The starting design was a 78-residue minibinder against Cystatin-A3 from Dictyostelium discoideum.

Target sequence: MTGGISPHPINATPEIQEITNTVKEQLEKKLGTNYSIFQAISYKKQLVNGMNYFIKVKTDNGYDHIRVYEAFKGTPNLVSVQQHKSLEDDITYF

Starting binder: DRLTPKEKREVRKEVRQRLRIARRHFRDALQLGMSPREARRLYREAQRLIRRARSVETKSELERVWAQARAVMLRLMQ

Co-folded model of the target and the binder:
């Protein structure tokens, strides 16, 4: 049975900010940009063989939602991004 | 079905990562309002199961330990 995405957003912690920082360069490369502001705001999570994190990130251009996979062995990797979000947009599965 | 020495070294690395992730879920459970008593109970149980992986000798045993740890982690994430 697959674990679902957690229903309630969790305020970002320093540990989640560290995970967010780990994938910053990957996102910058993917989008062809550089961020001065890259602050995790809140997140949801899903237990898989590891963890999926769905993180609302404040950037220079507003807000993005990013999906990060952290295997039980390995480092966090960027999976996907939804750009052009607002502070008020709910984090949903993607 | 016996774990090789290389596989046992990988299990020990995985144990460390799973313990770090369990601690994160424990802190999240407290932030979301789970009672400290219940959160500590589930966290201690998760730690016990994850640490037991260090002493298993076969892949079958390891899979069962991970399945048990997963069940506890799902409850901690509620």
């Amino acid at each position: 049975m697959t674990g679902g995405i957690s229903p309630h957003p969790i305020n970002a912690t320093p540990e989640i900010q560290e995970i967010t920082n780990t994938v910053k360069e990957q996102l910058e490369k993917k989008l062809g940009t550089n961020y001065s502001i890259f602050q995790a705001i809140s997140y949801k999570k899903q237990l898989v063989n590891g963890m999926n994190y769905f993180i609302k990130v404040k950037t220079d251009n507003g807000y993005d939602h990013i999906r990060v996979y952290e295997a039980f062995k390995g480092t966090p990797n960027l999976v996907s991004v939804q750009q052009h979000k607002s502070l008020e947009d709910d984090i949903t599965y993607f | 079905d016996r774990l090789t020495p290389k596989e046992k070294r990988e299990v020990r690395k995985e144990v460390r990562q799973r313990l770090r992730i369990a601690r994160r879920h424990f802190r999240d459970a407290l932030q979301l309002g789970m009672s400290p008593r219940e959160a500590r109970r589930l966290y201690r149980e998760a730690q016990r199961l994850i640490r037991r992986a260090r002493s298993v000798e076969t892949k079958s045993e390891l899979e069962r330990v991970w399945a048990q740890a997963r069940a506890v982690m799902l409850r901690l994430m509620q």

Binder helix 1 ran from the target's loop residue F72, across its strand residues E70, M51, Y53 and K45, to its loop residues I10 and N11, and also formed salt bridges with target E15. Binder helix 3 lay against target L47. All structures and binding effects described here were computed, not measured.

## Round 1

The swaps were R16K+Q17N+R70F. Binder R16 had no stable target contact, Q17 hydrogen-bonded to target E70 and touched F72, and R70 lay against target L47 while bonding to the M1 and V48 backbone. Our model suggested that the combination hindered recognition of the target. N17 bonded to the target's F72 backbone, and F70 met target M1, T2, L47 and V48. Losing arginine's hydrogen bonds may have contributed, but no swap was isolated.

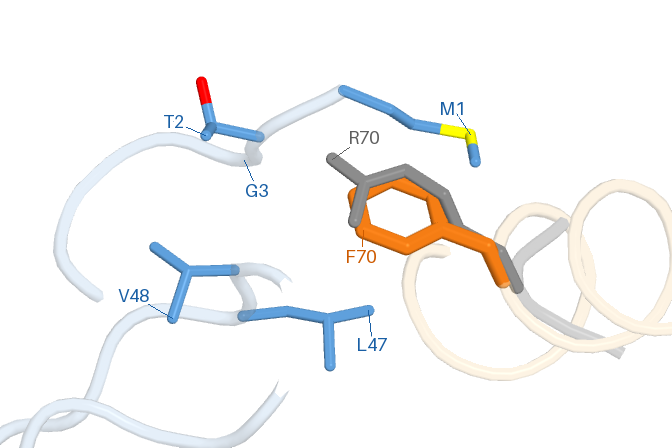
R70F, with the old side chain gray, the new one orange, and target M1, T2, L47 and V48 blue. Throughout, dashed lines are the polar contacts of just the one model drawn; a bond that most other predictions lack is treated as absent in the text.

## Round 2

Q17N+H25L changed helix 1, where Q17 contacted target E70 and F72, and H25 bonded to target K45 and touched M51. The predicted effect on binding was favorable, and this variant became the parent sequence. The shorter N17 moved its hydrogen bond to the target's F72 backbone, while L25 made nonpolar contact with K45 and M51. Binder I21 and M73 newly reached target E70 and F72, respectively, suggesting a closer fit that either swap could have produced.

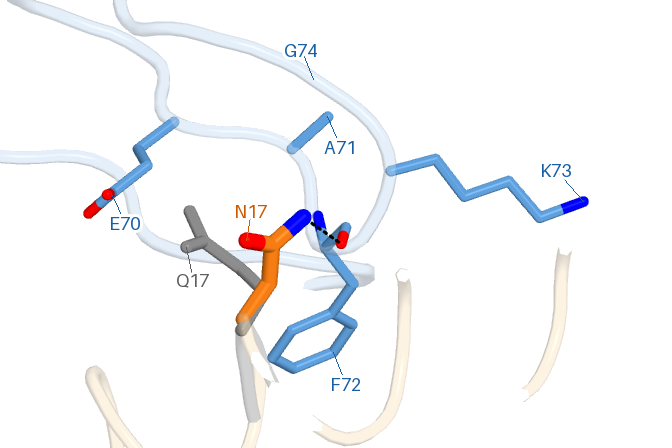
Q17N beside target E70, F72 and K73.

## Round 3

I21W+R24F+D28N altered helix 1 again. I21 had touched target M51, E70 and F72; R24 had bonded to target E15, E70 and Y53; and D28 had engaged target K45, Y43 and I10. With these swaps, the binder was predicted to hold the target far less firmly. It could not be placed reliably. Added bulk and lost salt bridges were both plausible causes.

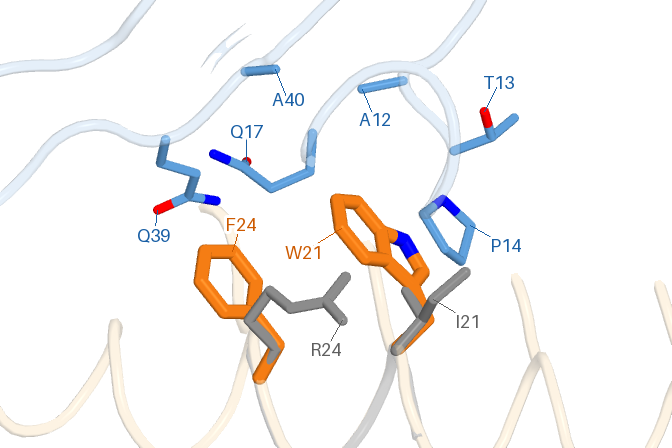
I21W+R24F, with the old binder overlaid on the new pose, near target T13, P14, Q17 and Q39.

## Round 4

A71R replaced a helix 3 alanine that had no lasting target contact. For this variant, the computed affinity held steady, and the parent sequence was kept. R71 found no partner either, which probably explained the result. Binder R70 gained contacts with target M1 and T2, while binder R24 lost its salt bridge to target E15.

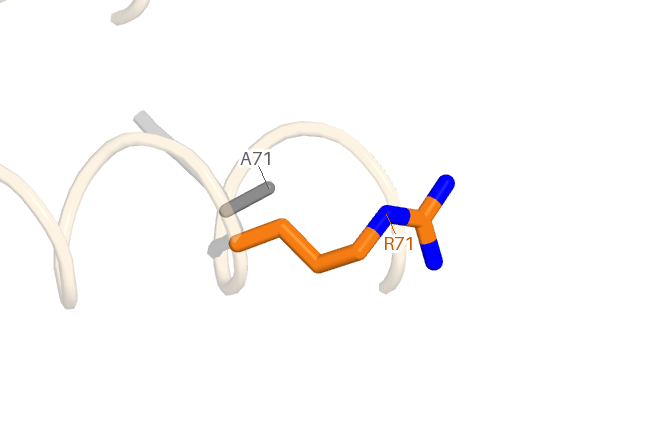
A71R, with no target residue near enough to draw.

## Round 5

R70F+A71P changed neighbors in helix 3. In the parent sequence, R70 bonded to the backbone of target T2 and V48 and touched L47, while A71 lay outside the interface. Our model suggested that the pair did not appreciably affect recognition, and it was not retained. F70 touched only target L47, and P71 made no stable contact. The contacts did not explain why losing the hydrogen bonds cost so little.

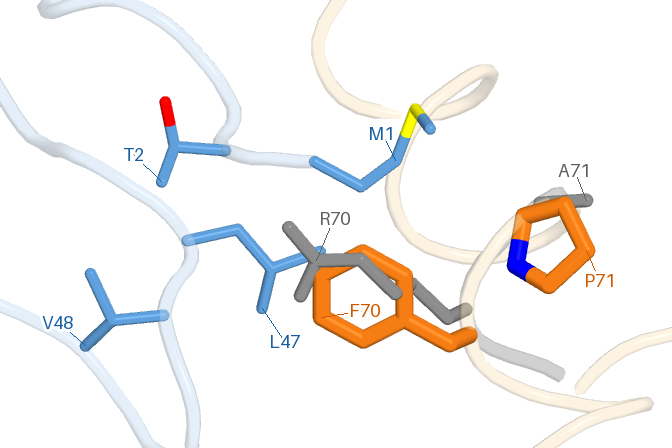
R70F+A71P near target M1, T2, L47 and V48.

## Round 6

In E14Y+M77A, the old glutamate had rested against target F72 and K73, and the methionine against target K45, Q46 and L47. The modelled effect on binding was strongly detrimental. Y14 kept only K73, A77 merely grazed K45, and binder R20 lost its salt bridge to target E70. Weakened packing on both helices was a likely cause.

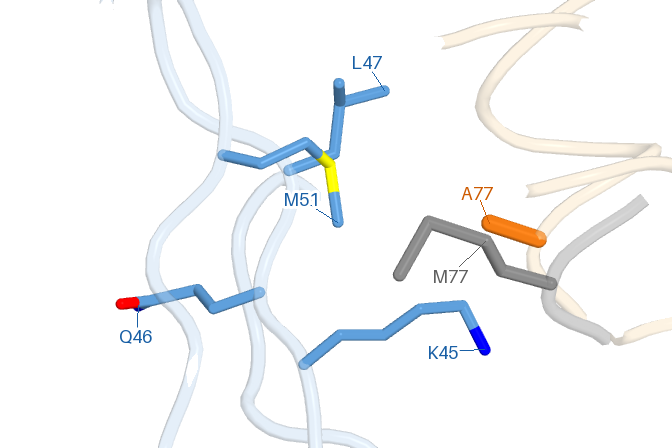
M77A opposite target K45, Q46, L47 and M51.

## Round 7

R70Y replaced the arginine that contacted target T2, L47 and V48. With this swap, the binder was expected to hold the target less firmly. Yet Y70 bonded to the backbone of target M1, L47 and V48 and reached F72, so its own contacts did not explain the decline. Binder R24 and R27 both lost interactions with target E15, perhaps reflecting a shift of helix 1.

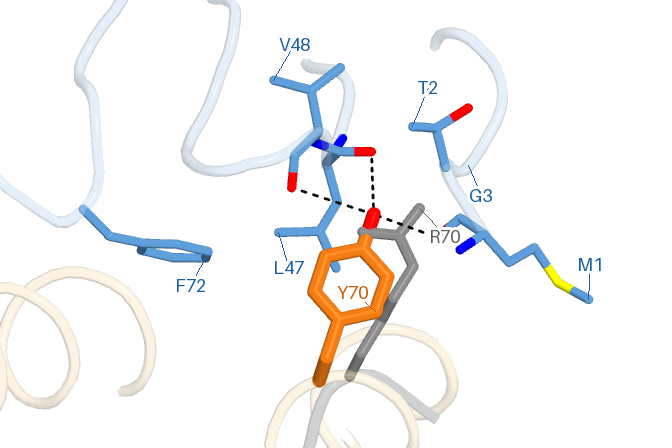
R70Y among target M1, L47, V48 and F72.

## Round 8

M77A alone shortened the side chain lying along target K45, Q46 and L47. For this variant, the predicted affinity declined. A77 only brushed K45, suggesting that a methyl group was too short to cover the strand in this parent sequence. The loss was smaller than in round 6, implying that E14Y had added to that penalty.

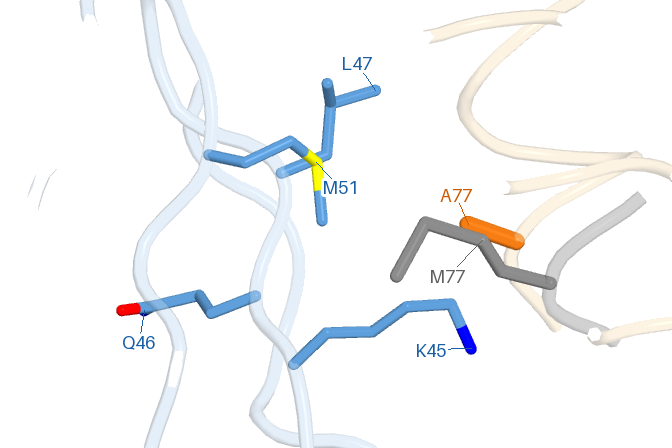
M77A beside target K45, Q46, L47 and M51.

## Round 9

The swaps were I21R+D28F+M77L. I21 had touched target M51, E70 and F72, D28 had formed a salt bridge with target K45, and M77 had covered target K45 to L47. Our model suggested that the combination severely hindered recognition. No dependable binding arrangement emerged. A charge at a largely nonpolar site and loss of the aspartate were plausible causes, though the swaps could not be separated.

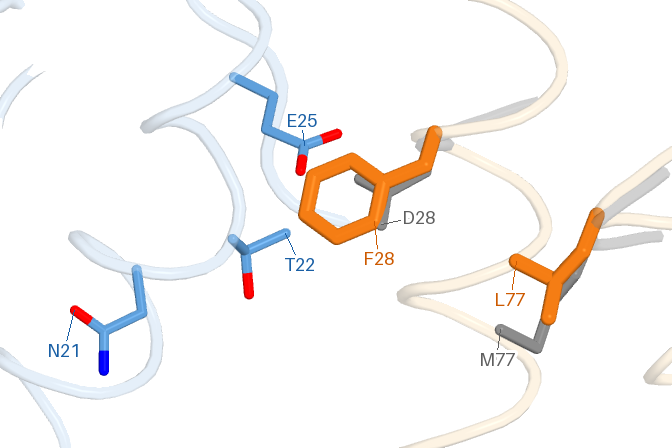
D28F+M77L, with the old binder overlaid on the new pose, near target N21, T22 and E25.

## Round 10

R70L exchanged the arginine bonded to the target's T2 and V48 backbone for an aliphatic residue. The computed effect on binding was detrimental. L70 touched target L47 and F72, while binder I21 lost contact with target M51. Leucine's side chain cannot hydrogen-bond, and its packing apparently did not compensate here.

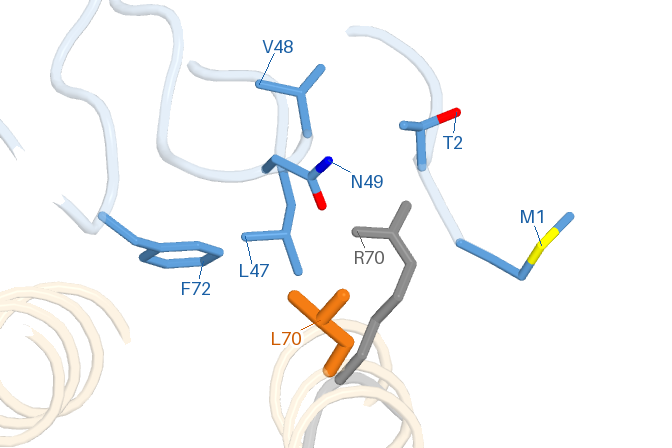
R70L near target T2, L47, V48 and F72.

## Round 11

R16K+R70F replaced one arginine without a stable target partner and another contacting target T2, L47 and V48. With this pair, the modelled binder held the target less firmly. K16 remained unengaged, and F70 met target M1, L47, V48 and F72. As in round 10, binder I21 and R24 lost packing against target M51 and E15, respectively, which may have outweighed the ring's contacts.

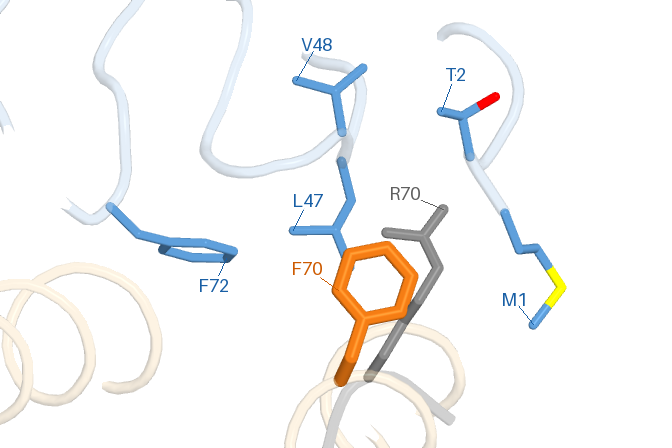
R70F among target M1, L47, V48 and F72.

## Round 12

The swaps were L25N+E63A+R70F. L25 had lain against target K45 and M51, E63 in helix 3 had no stable contact, and R70 had engaged target T2, L47 and V48. For this variant, the predicted affinity improved, and it became the parent sequence. N25 hydrogen-bonded to target K45, F70 lay against target M1, T2, L47 and V48, and binder M77 reached target M51. The amide may have suited the lysine's charged tip, but no swap could be credited alone.

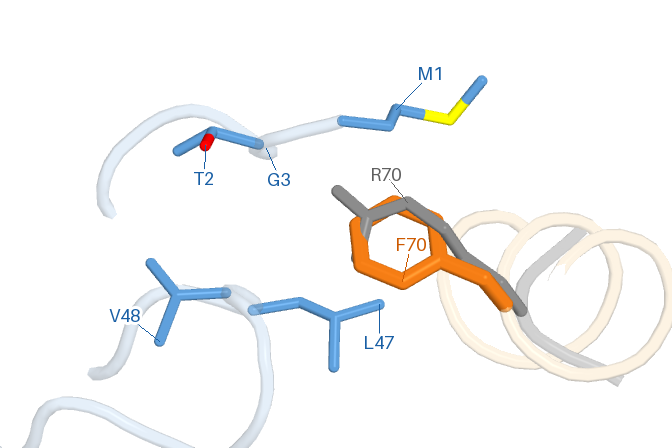
R70F beside target M1, T2, L47 and V48.

## Round 13

M77A was applied to the new parent sequence, in which the methionine touched target K45, L47 and M51. Our model suggested that the swap left recognition essentially unchanged, and M77 was kept. A77 again scarcely reached K45, but binder F70 gained target F72 and binder L74 gained target M1. These contacts may have offset the cost seen in round 8.

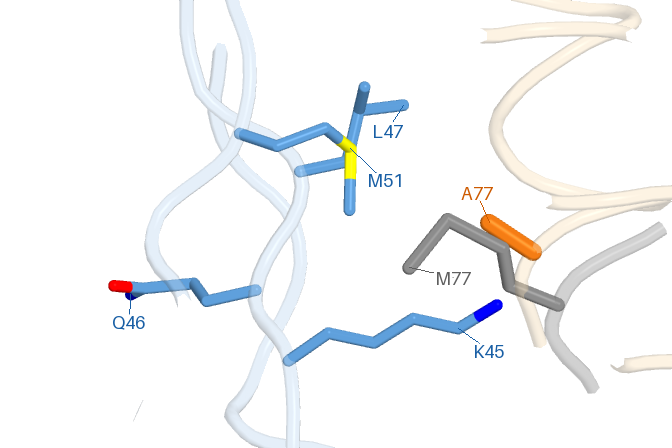
M77A facing target K45, Q46, L47 and M51.

## Round 14

A71P alone replaced the helix 3 alanine, which lacked a stable target contact. The predicted effect on binding was slightly favorable, and the swap was carried forward. P71 did not engage the target, and binder F70 lost contact with target V48, so the contacts offered no explanation. Proline can bend a helix and might have subtly repositioned this one.

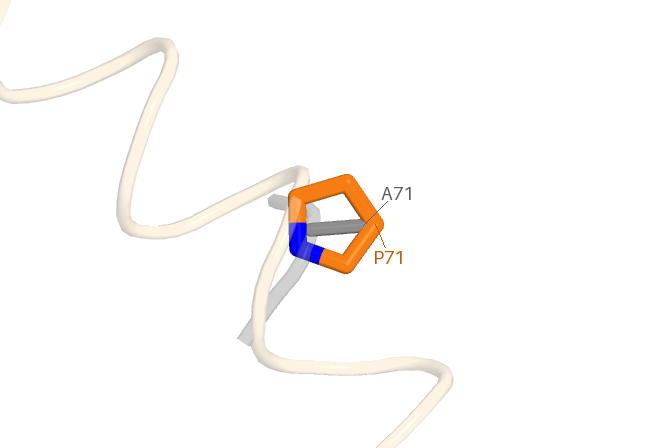
A71P, with no target residue within drawing range.

## Resulting design

The best design carried Q17N+H25N+E63A+R70F+A71P. It was predicted to bind far better than the starting design, with a confidently modelled interface.

Final binder: DRLTPKEKREVRKEVRNRLRIARRNFRDALQLGMSPREARRLYREAQRLIRRARSVETKSELARVWAQAFPVMLRLMQ

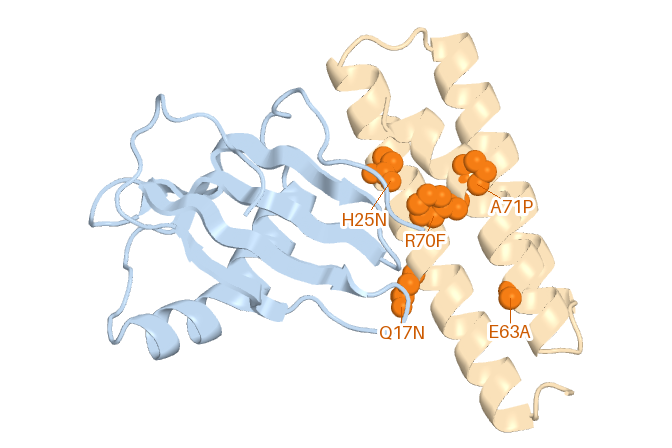
The final complex, with the target pale blue, the binder pale orange, and side chains differing from the start as orange spheres.

The predictions favored a helix 1 with hydrophobic I21 against target M51 and F72, flanked by complementary charges: R20 toward target E70, R24 toward target E15 and E70, and D28 toward target K45. Short amides at binder positions 17 and 25 supplied hydrogen bonds to the target's F72 backbone and K45, although neither was tested alone. On helix 3, the favored design surrounded target L47 with nonpolar F70, M73, L74 and M77.

The predictions most strongly disfavored combinations that replaced binder I21 and D28 together, and E14Y paired with M77A. Tyrosine or leucine alone at binder position 70 also lowered predicted binding. Other preferences depended on context: phenylalanine there was part of a gain only when introduced with L25N+E63A, and alanine at position 77 was costly in one parent sequence but tolerated in another.